# Side-chain replacements in a minibinder against a GNAT family N-acetyltransferase

A proline at the end of a short strand marks the binding site on the target, a GNAT family N-acetyltransferase from Comamonadaceae. Leucines, an arginine, glutamines and glutamates surround it.

Target sequence: MNAAPPYLIRPALPEDAAGIAQLLHDIGWFKAYETHSAAQNTEAVQALLDELQAGPERSLMLVAQDAQQHIHGYCAVHWLPVAVLQGWEAYVSELFVAEAARGAGLGQQLLDAATQAARERHCIRIWLVNNRERPSYVRGFYSQQGWSEQAEMARFVLPL

Starting sequence of the 64-residue helical minibinder: MTAEDVLAEQFKLAMKLSGLPAEAAVKKTFYNVLVKRGMGEEDAKAIVDQWAKEFKEEQAAKAQ

Co-folded model of the target and the binder:
Amino acid sequence: MNAAPPYLIRPALPEDAAGIAQLLHDIGWFKAYETHSAAQNTEAVQALLDELQAGPERSLMLVAQDAQQHIHGYCAVHWLPVAVLQGWEAYVSELFVAEAARGAGLGQQLLDAATQAARERHCIRIWLVNNRERPSYVRGFYSQQGWSEQAEMARFVLPL
Amino acid sequence: MTAEDVLAEQFKLAMKLSGLPAEAAVKKTFYNVLVKRGMGEEDAKAIVDQWAKEFKEEQAAKAQ
Repeated sequence: MNAAPPYLIRPALPEDAAGIAQLLHDIGWFKAYETHSAAQNTEAVQALLDELQAGPERSLMLVAQDAQQHIHGYCAVHWLPVAVLQGWEAYVSELFVAEAARGAGLGQQLLDAATQAARERHCIRIWLVNNRERPSYVRGFYSQQGWSEQAEMARFVLPL
Repeated sequence: MTAEDVLAEQFKLAMKLSGLPAEAAVKKTFYNVLVKRGMGEEDAKAIVDQWAKEFKEEQAAKAQ
């Protein structure tokens, strides 16, 4: 047997709700996760994972798990039909890695796995939105992996 | 499709994404899930062993 990799990349399961919620809390960017209890955060993530499992044809959420079964990262990707492209595309809506696990290439491993899944589903392209003020943008995390920036695009948000 | 069928497909995707060196870790994760969901330990072990065997057979068939 070859040595196991330091992280297991796999589909998220409903049992991962607490681990994902803890990861989001520990990142420290999200006010809801800081102000709600651990139980409230777990319940919110659980509801999303349950819905994901009921409709896997629309999305895939991947987790990175260490040997102690703690969740150190996750990536959510969605399969979108696009008439203009006459095909399907993959949208990575979330990619988060625990601070303690940064520098180990885990973000790249999760993104590579999402990209592999997109290729197997015959998606024409995969895309994401990267905040220009985040360290990942400043250090060129995506551009160094061959992703092209479409700087002319703007993201508009209307709260509902 | 049964809940077990869904979990089997997730097991096989985990094997594909992590590769064969990760087999023991994948088995442990899914074994723990099955037991937490109420399956007896002997049955859970037999099932994850069977899923790993099926995955390897499927990969061998594709290589031909």

All structures and binding outcomes here come from computation, not from experiment. Each round makes one or two replacements in the template, the best design so far, and is compared with it.

## Helices 1 and 2 along the target's N-terminal segment

Round 1 combines Q10->L and R37->K. Binder Q10 rests on target P11 and L13 and hydrogen-bonds to Q53, while binder R37 forms a salt bridge with target E15. Predicted affinity falls, and the template stays. L10 retains only P11, and K37 hardly reaches E15. Lysine keeps the charge but may lack the reach of arginine, although either replacement could be responsible.

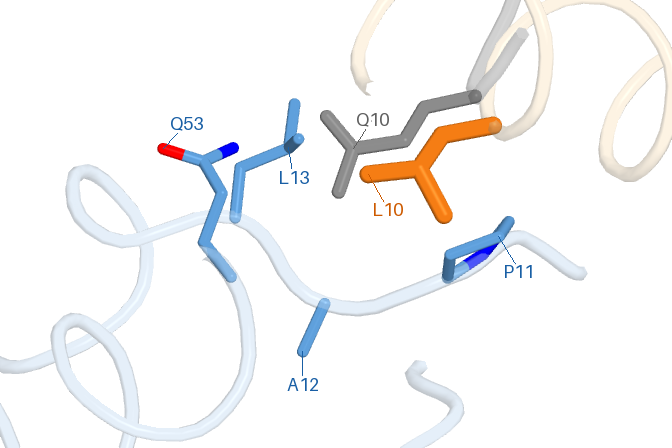
Q10->L beside target P11, L13 and Q53, with the old side chain gray, the new one orange and target residues blue. These views use one predicted model apiece and draw its polar contacts as dashes; the text counts only contacts that most of the models share.

Round 2 makes V26->R and K28->L in helix 2, where V26 lies against target L8 and K28 grazes target A67 and Q69. The result is a steep fall in predicted affinity. The variant cannot be placed reliably on the target, possibly because a long, charged side chain fits poorly against L8.

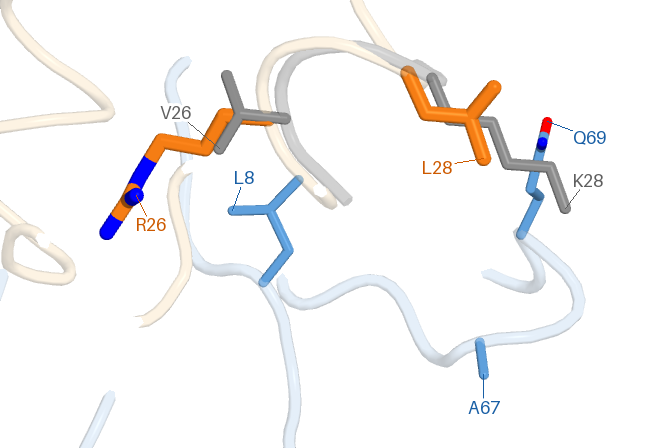
V26->R and K28->L with target L8, A67 and Q69.

Round 3 tests Q10->A alone, trimming the side chain that meets target P11, L13 and Q53. Predicted affinity is essentially unchanged, so the template keeps Q10. Alanine touches only P11, which suggests that the glutamine's hydrogen bond adds little and that its loss does not explain round 1.

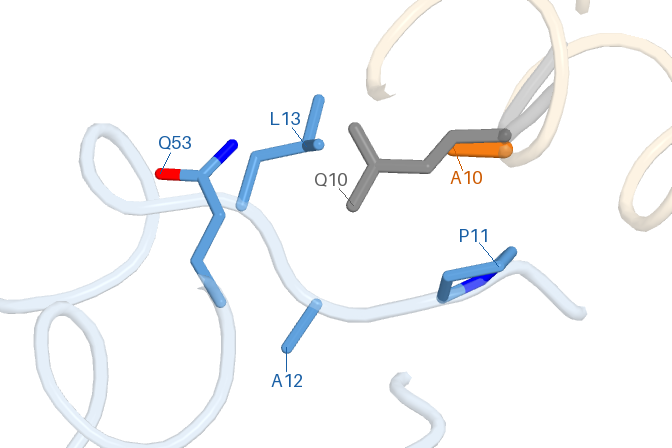
Q10->A with target P11, L13 and Q53.

Round 4 pairs A14->Y with K28->L. Binder A14 sits against target R10, and K28 skims target A67 and Q69. With this pair, predicted affinity falls. The binder adopts a different pose, with Y14 on target P11 and L60 and no lasting contact for L28. The ring may be too large for the space that alanine occupies.

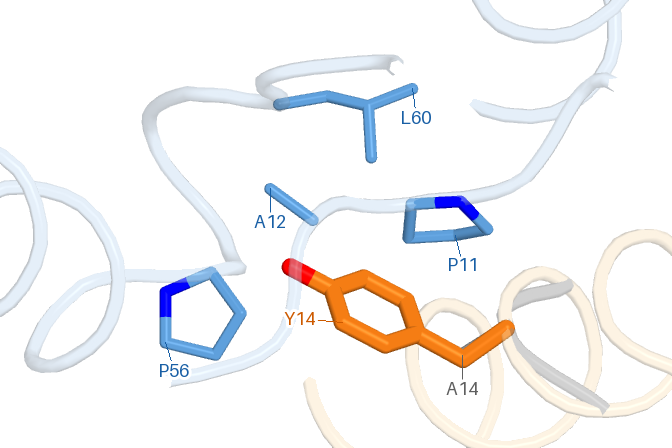
A14->Y with target P11, P56 and L60, the old binder overlaid on the new pose.

## Contacts at target E15 and L8

Round 5 introduces L7->R and K28->T. Both original residues make only glancing contact, L7 with target L13 and K28 with target A67 and Q69. Predicted affinity falls, even though R7 gains a salt bridge to target E15 and T28 still brushes Q69. The contacts do not account for the decline.

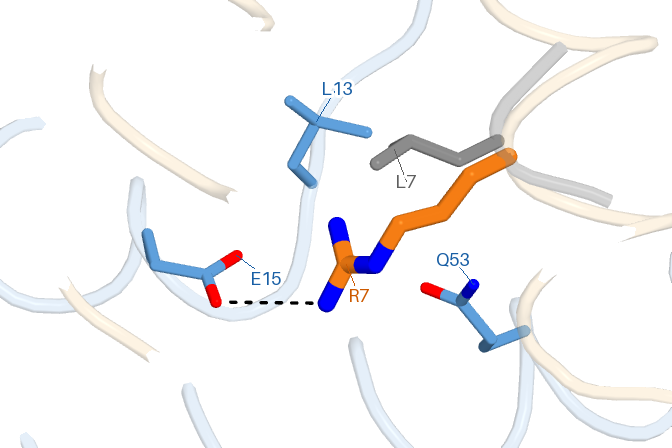
L7->R with target L13, E15 and Q53.

In round 6, K36->H changes a helix 2 residue that leans on target E15. Predicted affinity holds about level, and the replacement is not kept. Histidine scarcely meets E15, so this contact seems to contribute little, perhaps because binder R37 already pairs with the glutamate.

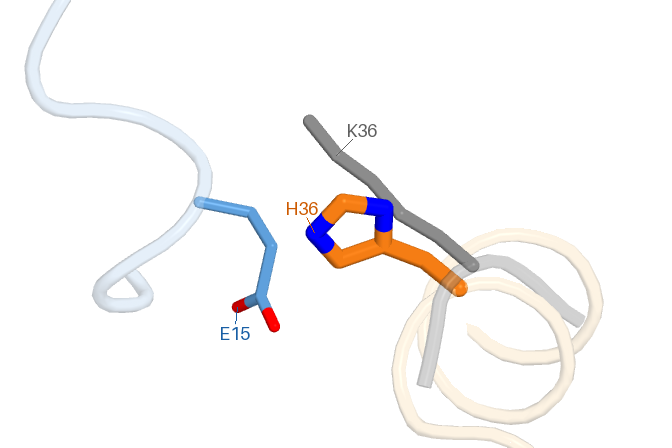
K36->H beside target E15.

Round 7 makes V26->Y, enlarging the binder residue that covers target L8. A fall in predicted affinity follows. Y26 contacts target L8 and I9 and hydrogen-bonds to the I9 backbone, and binder A25 now meets L8, but binder Q10 loses its bond to target Q53. Accommodating the ring may shift the binder at a cost that the added contacts do not repay.

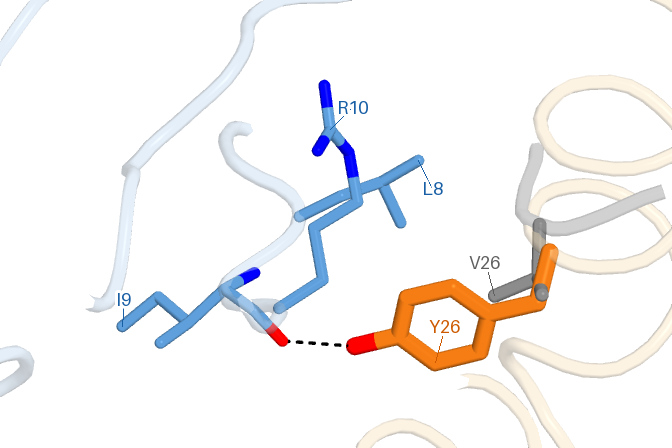
V26->Y with target L8, I9 and R10.

## The surface around target Q53 and P11

Round 8 applies V6->R in helix 1, where the valine only just reaches target Q53. Predicted affinity rises, and this variant becomes the template. R6 lies along Q53 and hydrogen-bonds to its backbone. Arginine probably suits this spot because it spans the gap and donates hydrogen bonds near the end of a target helix, where carbonyl groups often lack partners.

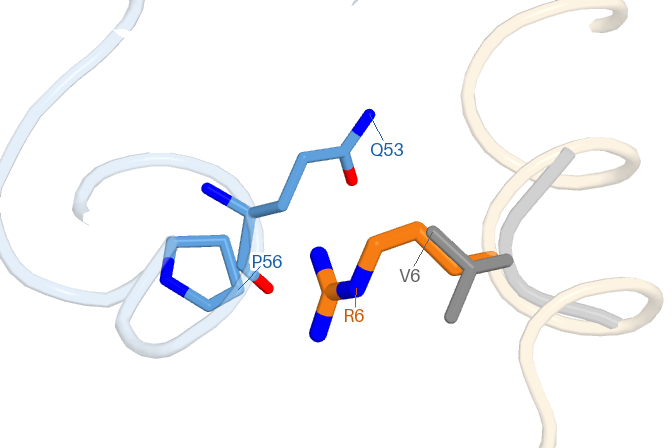
V6->R with target Q53 and P56.

Round 9 combines L13->I and R37->Y. The binder's L13 nestles against target P11 and L60, and R37 pairs with target E15. Predicted affinity falls sharply. I13 loses L60, Y37 hardly meets E15, and binder L7 and Q10 both come away from the target's L13. Poorer hydrophobic packing and the missing salt bridge are both plausible causes, and the round does not separate them.

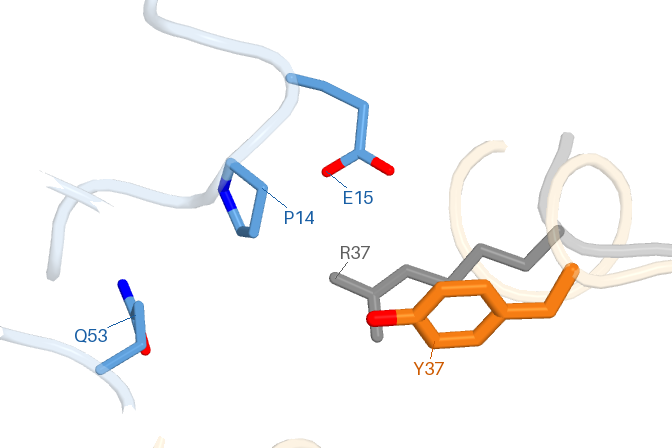
R37->Y with target P14, E15 and Q53.

Round 10 makes R6->A and Q10->F. In the template, R6 bonds to the backbone of target Q53, while Q10 now contacts just target P11 and L13. Here predicted affinity falls. F10 preserves both contacts, whereas A6 is almost out of reach of Q53. Given round 8, loss of the arginine is the likelier cause.

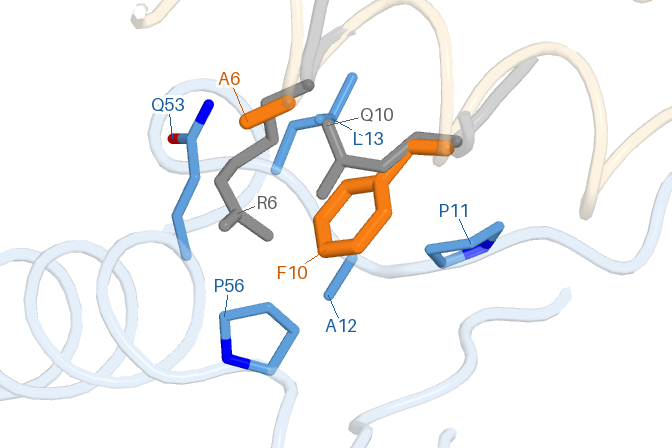
Q10->F and R6->A with target P11, L13, Q53 and P56.

Round 11 brings together Q10->M, over target P11 and L13, and A14->E, against target R10. The fall in predicted affinity is large, and no dependable pose emerges. Glutamate might seem a natural partner for R10, but this result and round 4 are both consistent with limited room at binder position 14. Neither isolates that position.

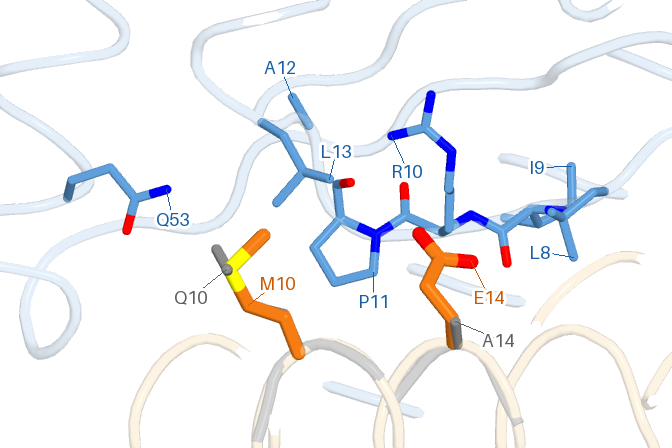
Q10->M and A14->E with target R10, P11 and L13, the variant overlaid on the earlier design's pose.

Round 12 exchanges two arginines through R6->Y and R37->H. The first bonds to the backbone of target Q53, and the second forms the salt bridge with target E15. Predicted affinity falls. Y6 lies on target Q53 and P56 without the hydrogen bond, and H37 touches and hydrogen-bonds to E15 without a salt bridge. The rings maintain contact but probably give weaker polar interactions.

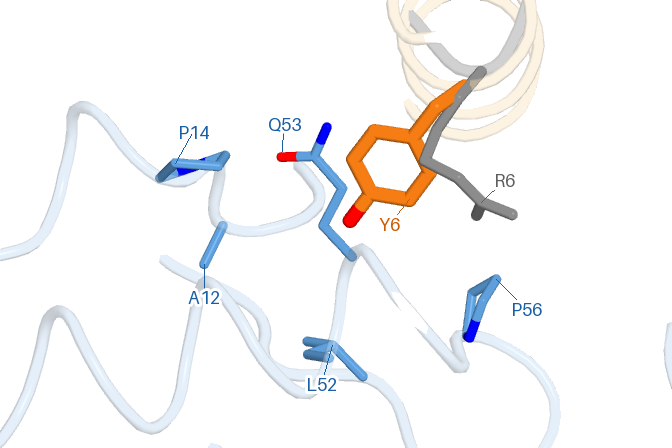
R6->Y with target L52, Q53 and P56.

## Helix 1 between the target strand and the E120 helix

Round 13 introduces two acids, L17->D and R37->E. Binder L17 rests on target A113 and Q116, and R37 pairs with target E15. Predicted affinity falls a long way, leaving no trustworthy model of the complex. Aspartate would put charge into a packing contact and glutamate would face a like charge, so either could be disruptive.

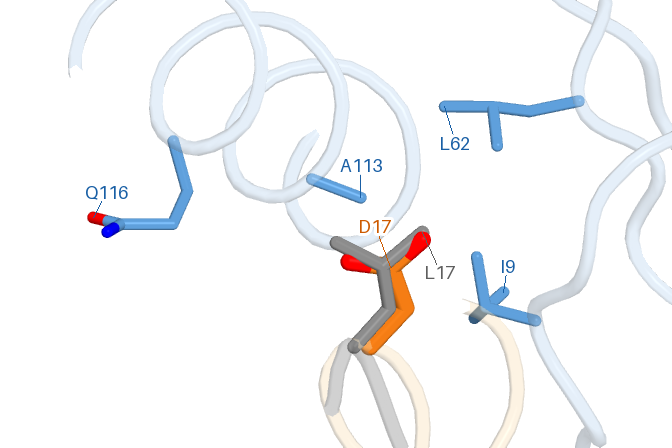
L17->D with target I9, L62, A113 and Q116.

Round 14 tests Q10->L with K28->H. Binder Q10 contacts target P11 and L13, and K28 grazes target Q69. Relative to the template, predicted affinity falls. L10 keeps both contacts and H28 hydrogen-bonds to Q69, but binder L7 leaves target L13. Leucine at position 10 may disturb its neighbors, though it is never tested alone.

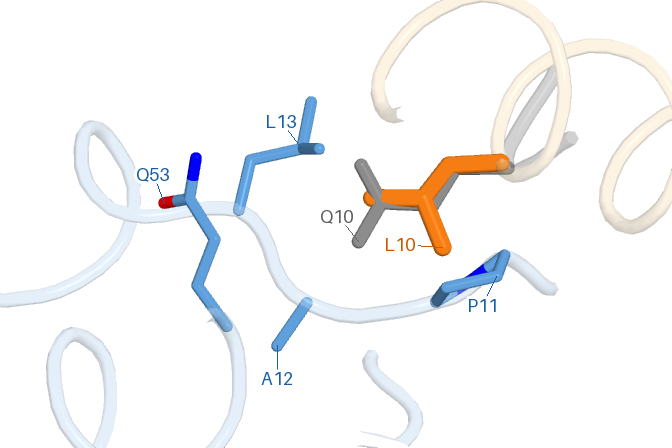
Q10->L with target P11, A12, L13 and Q53.

Round 15 combines Q10->Y, again over target P11 and L13, with S18->N, where the serine hydrogen-bonds to the backbone of target I9. Predicted affinity rises, and both replacements enter the template. Y10 holds the same partners, while N18 keeps the backbone bond and adds contact with target L8. Binder V33 also takes over from F30 on target L13. The gain may reflect an aromatic ring against proline, the longer reach of asparagine, or both.

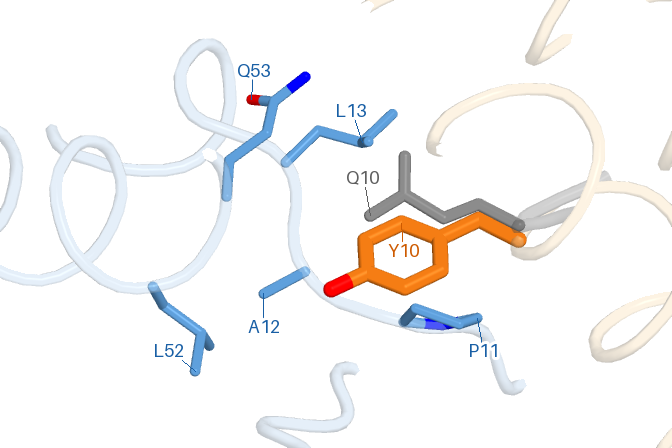
Q10->Y with target P11, L13, L52 and Q53.

Round 16 makes A8->R and K16->L. Binder A8 has no persistent contact with the target, whereas K16 lies against target E120 and forms a salt bridge with it. The pair brings a rise in predicted affinity and is carried forward. R8 remains clear of the target, L16 stays against E120, and binder K62 in helix 3 now supplies the salt bridge. This division of packing and charge pairing may help, but an indirect effect of R8 cannot be excluded.

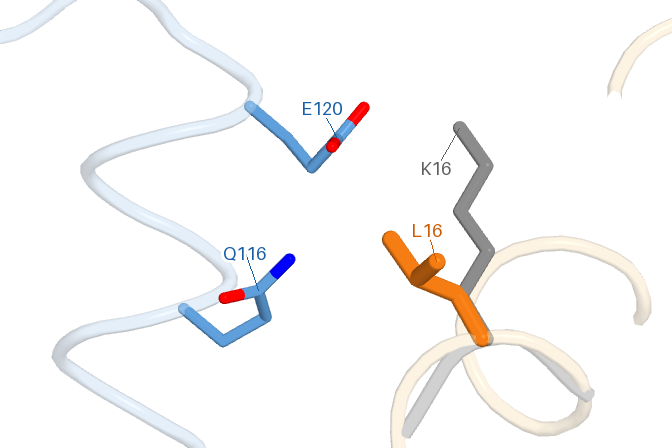
K16->L with target Q116 and E120.

## The assembled interface

The best design is the round 16 variant, carrying V6->R, A8->R, Q10->Y, K16->L and S18->N. Its predicted affinity is far above that of the start, and its interface is modelled with confidence.

Final sequence: MTAEDRLREYFKLAMLLNGLPAEAAVKKTFYNVLVKRGMGEEDAKAIVDQWAKEFKEEQAAKAQ

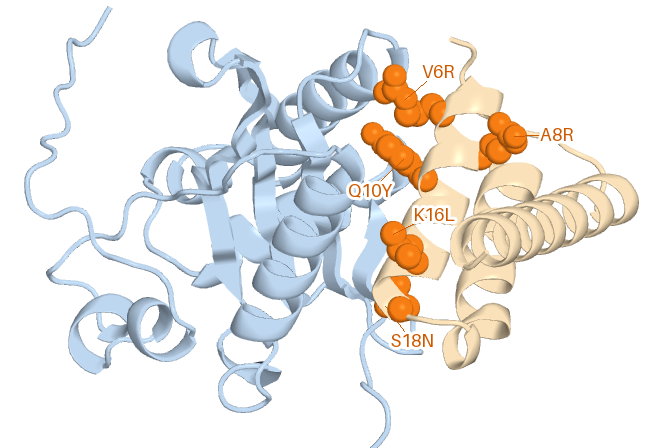
The final complex, with the target pale blue, the binder pale orange and side chains that differ from the start as orange spheres.

The predictions favor a largely hydrophobic face on helix 1, with binder Y10 over target P11 and L13, binder L13 on target P11 and L60, and binder L17 on target A113 and Q116. Compact side chains suit binder positions 14 and 26, which face target R10 and L8. Leucine fits at position 16 in a design where binder K62 pairs with target E120.

Polar contacts surround this core. Arginine at binder position 6, the only gain isolated by a single replacement, bonds to the backbone of target L52, Q53 and G55 in the final model. Binder N18 bonds to the backbone of target I9, binder T29 to target Q65, and binder R37 to target E15 and Q53.

The predictions disfavor tyrosine at binder position 26. With less certainty, because the evidence comes from paired replacements, they also argue against bulk or charge at 14, charge at 17 or 26, isoleucine at 13, leucine at 10, and giving up the arginine at 6 or 37.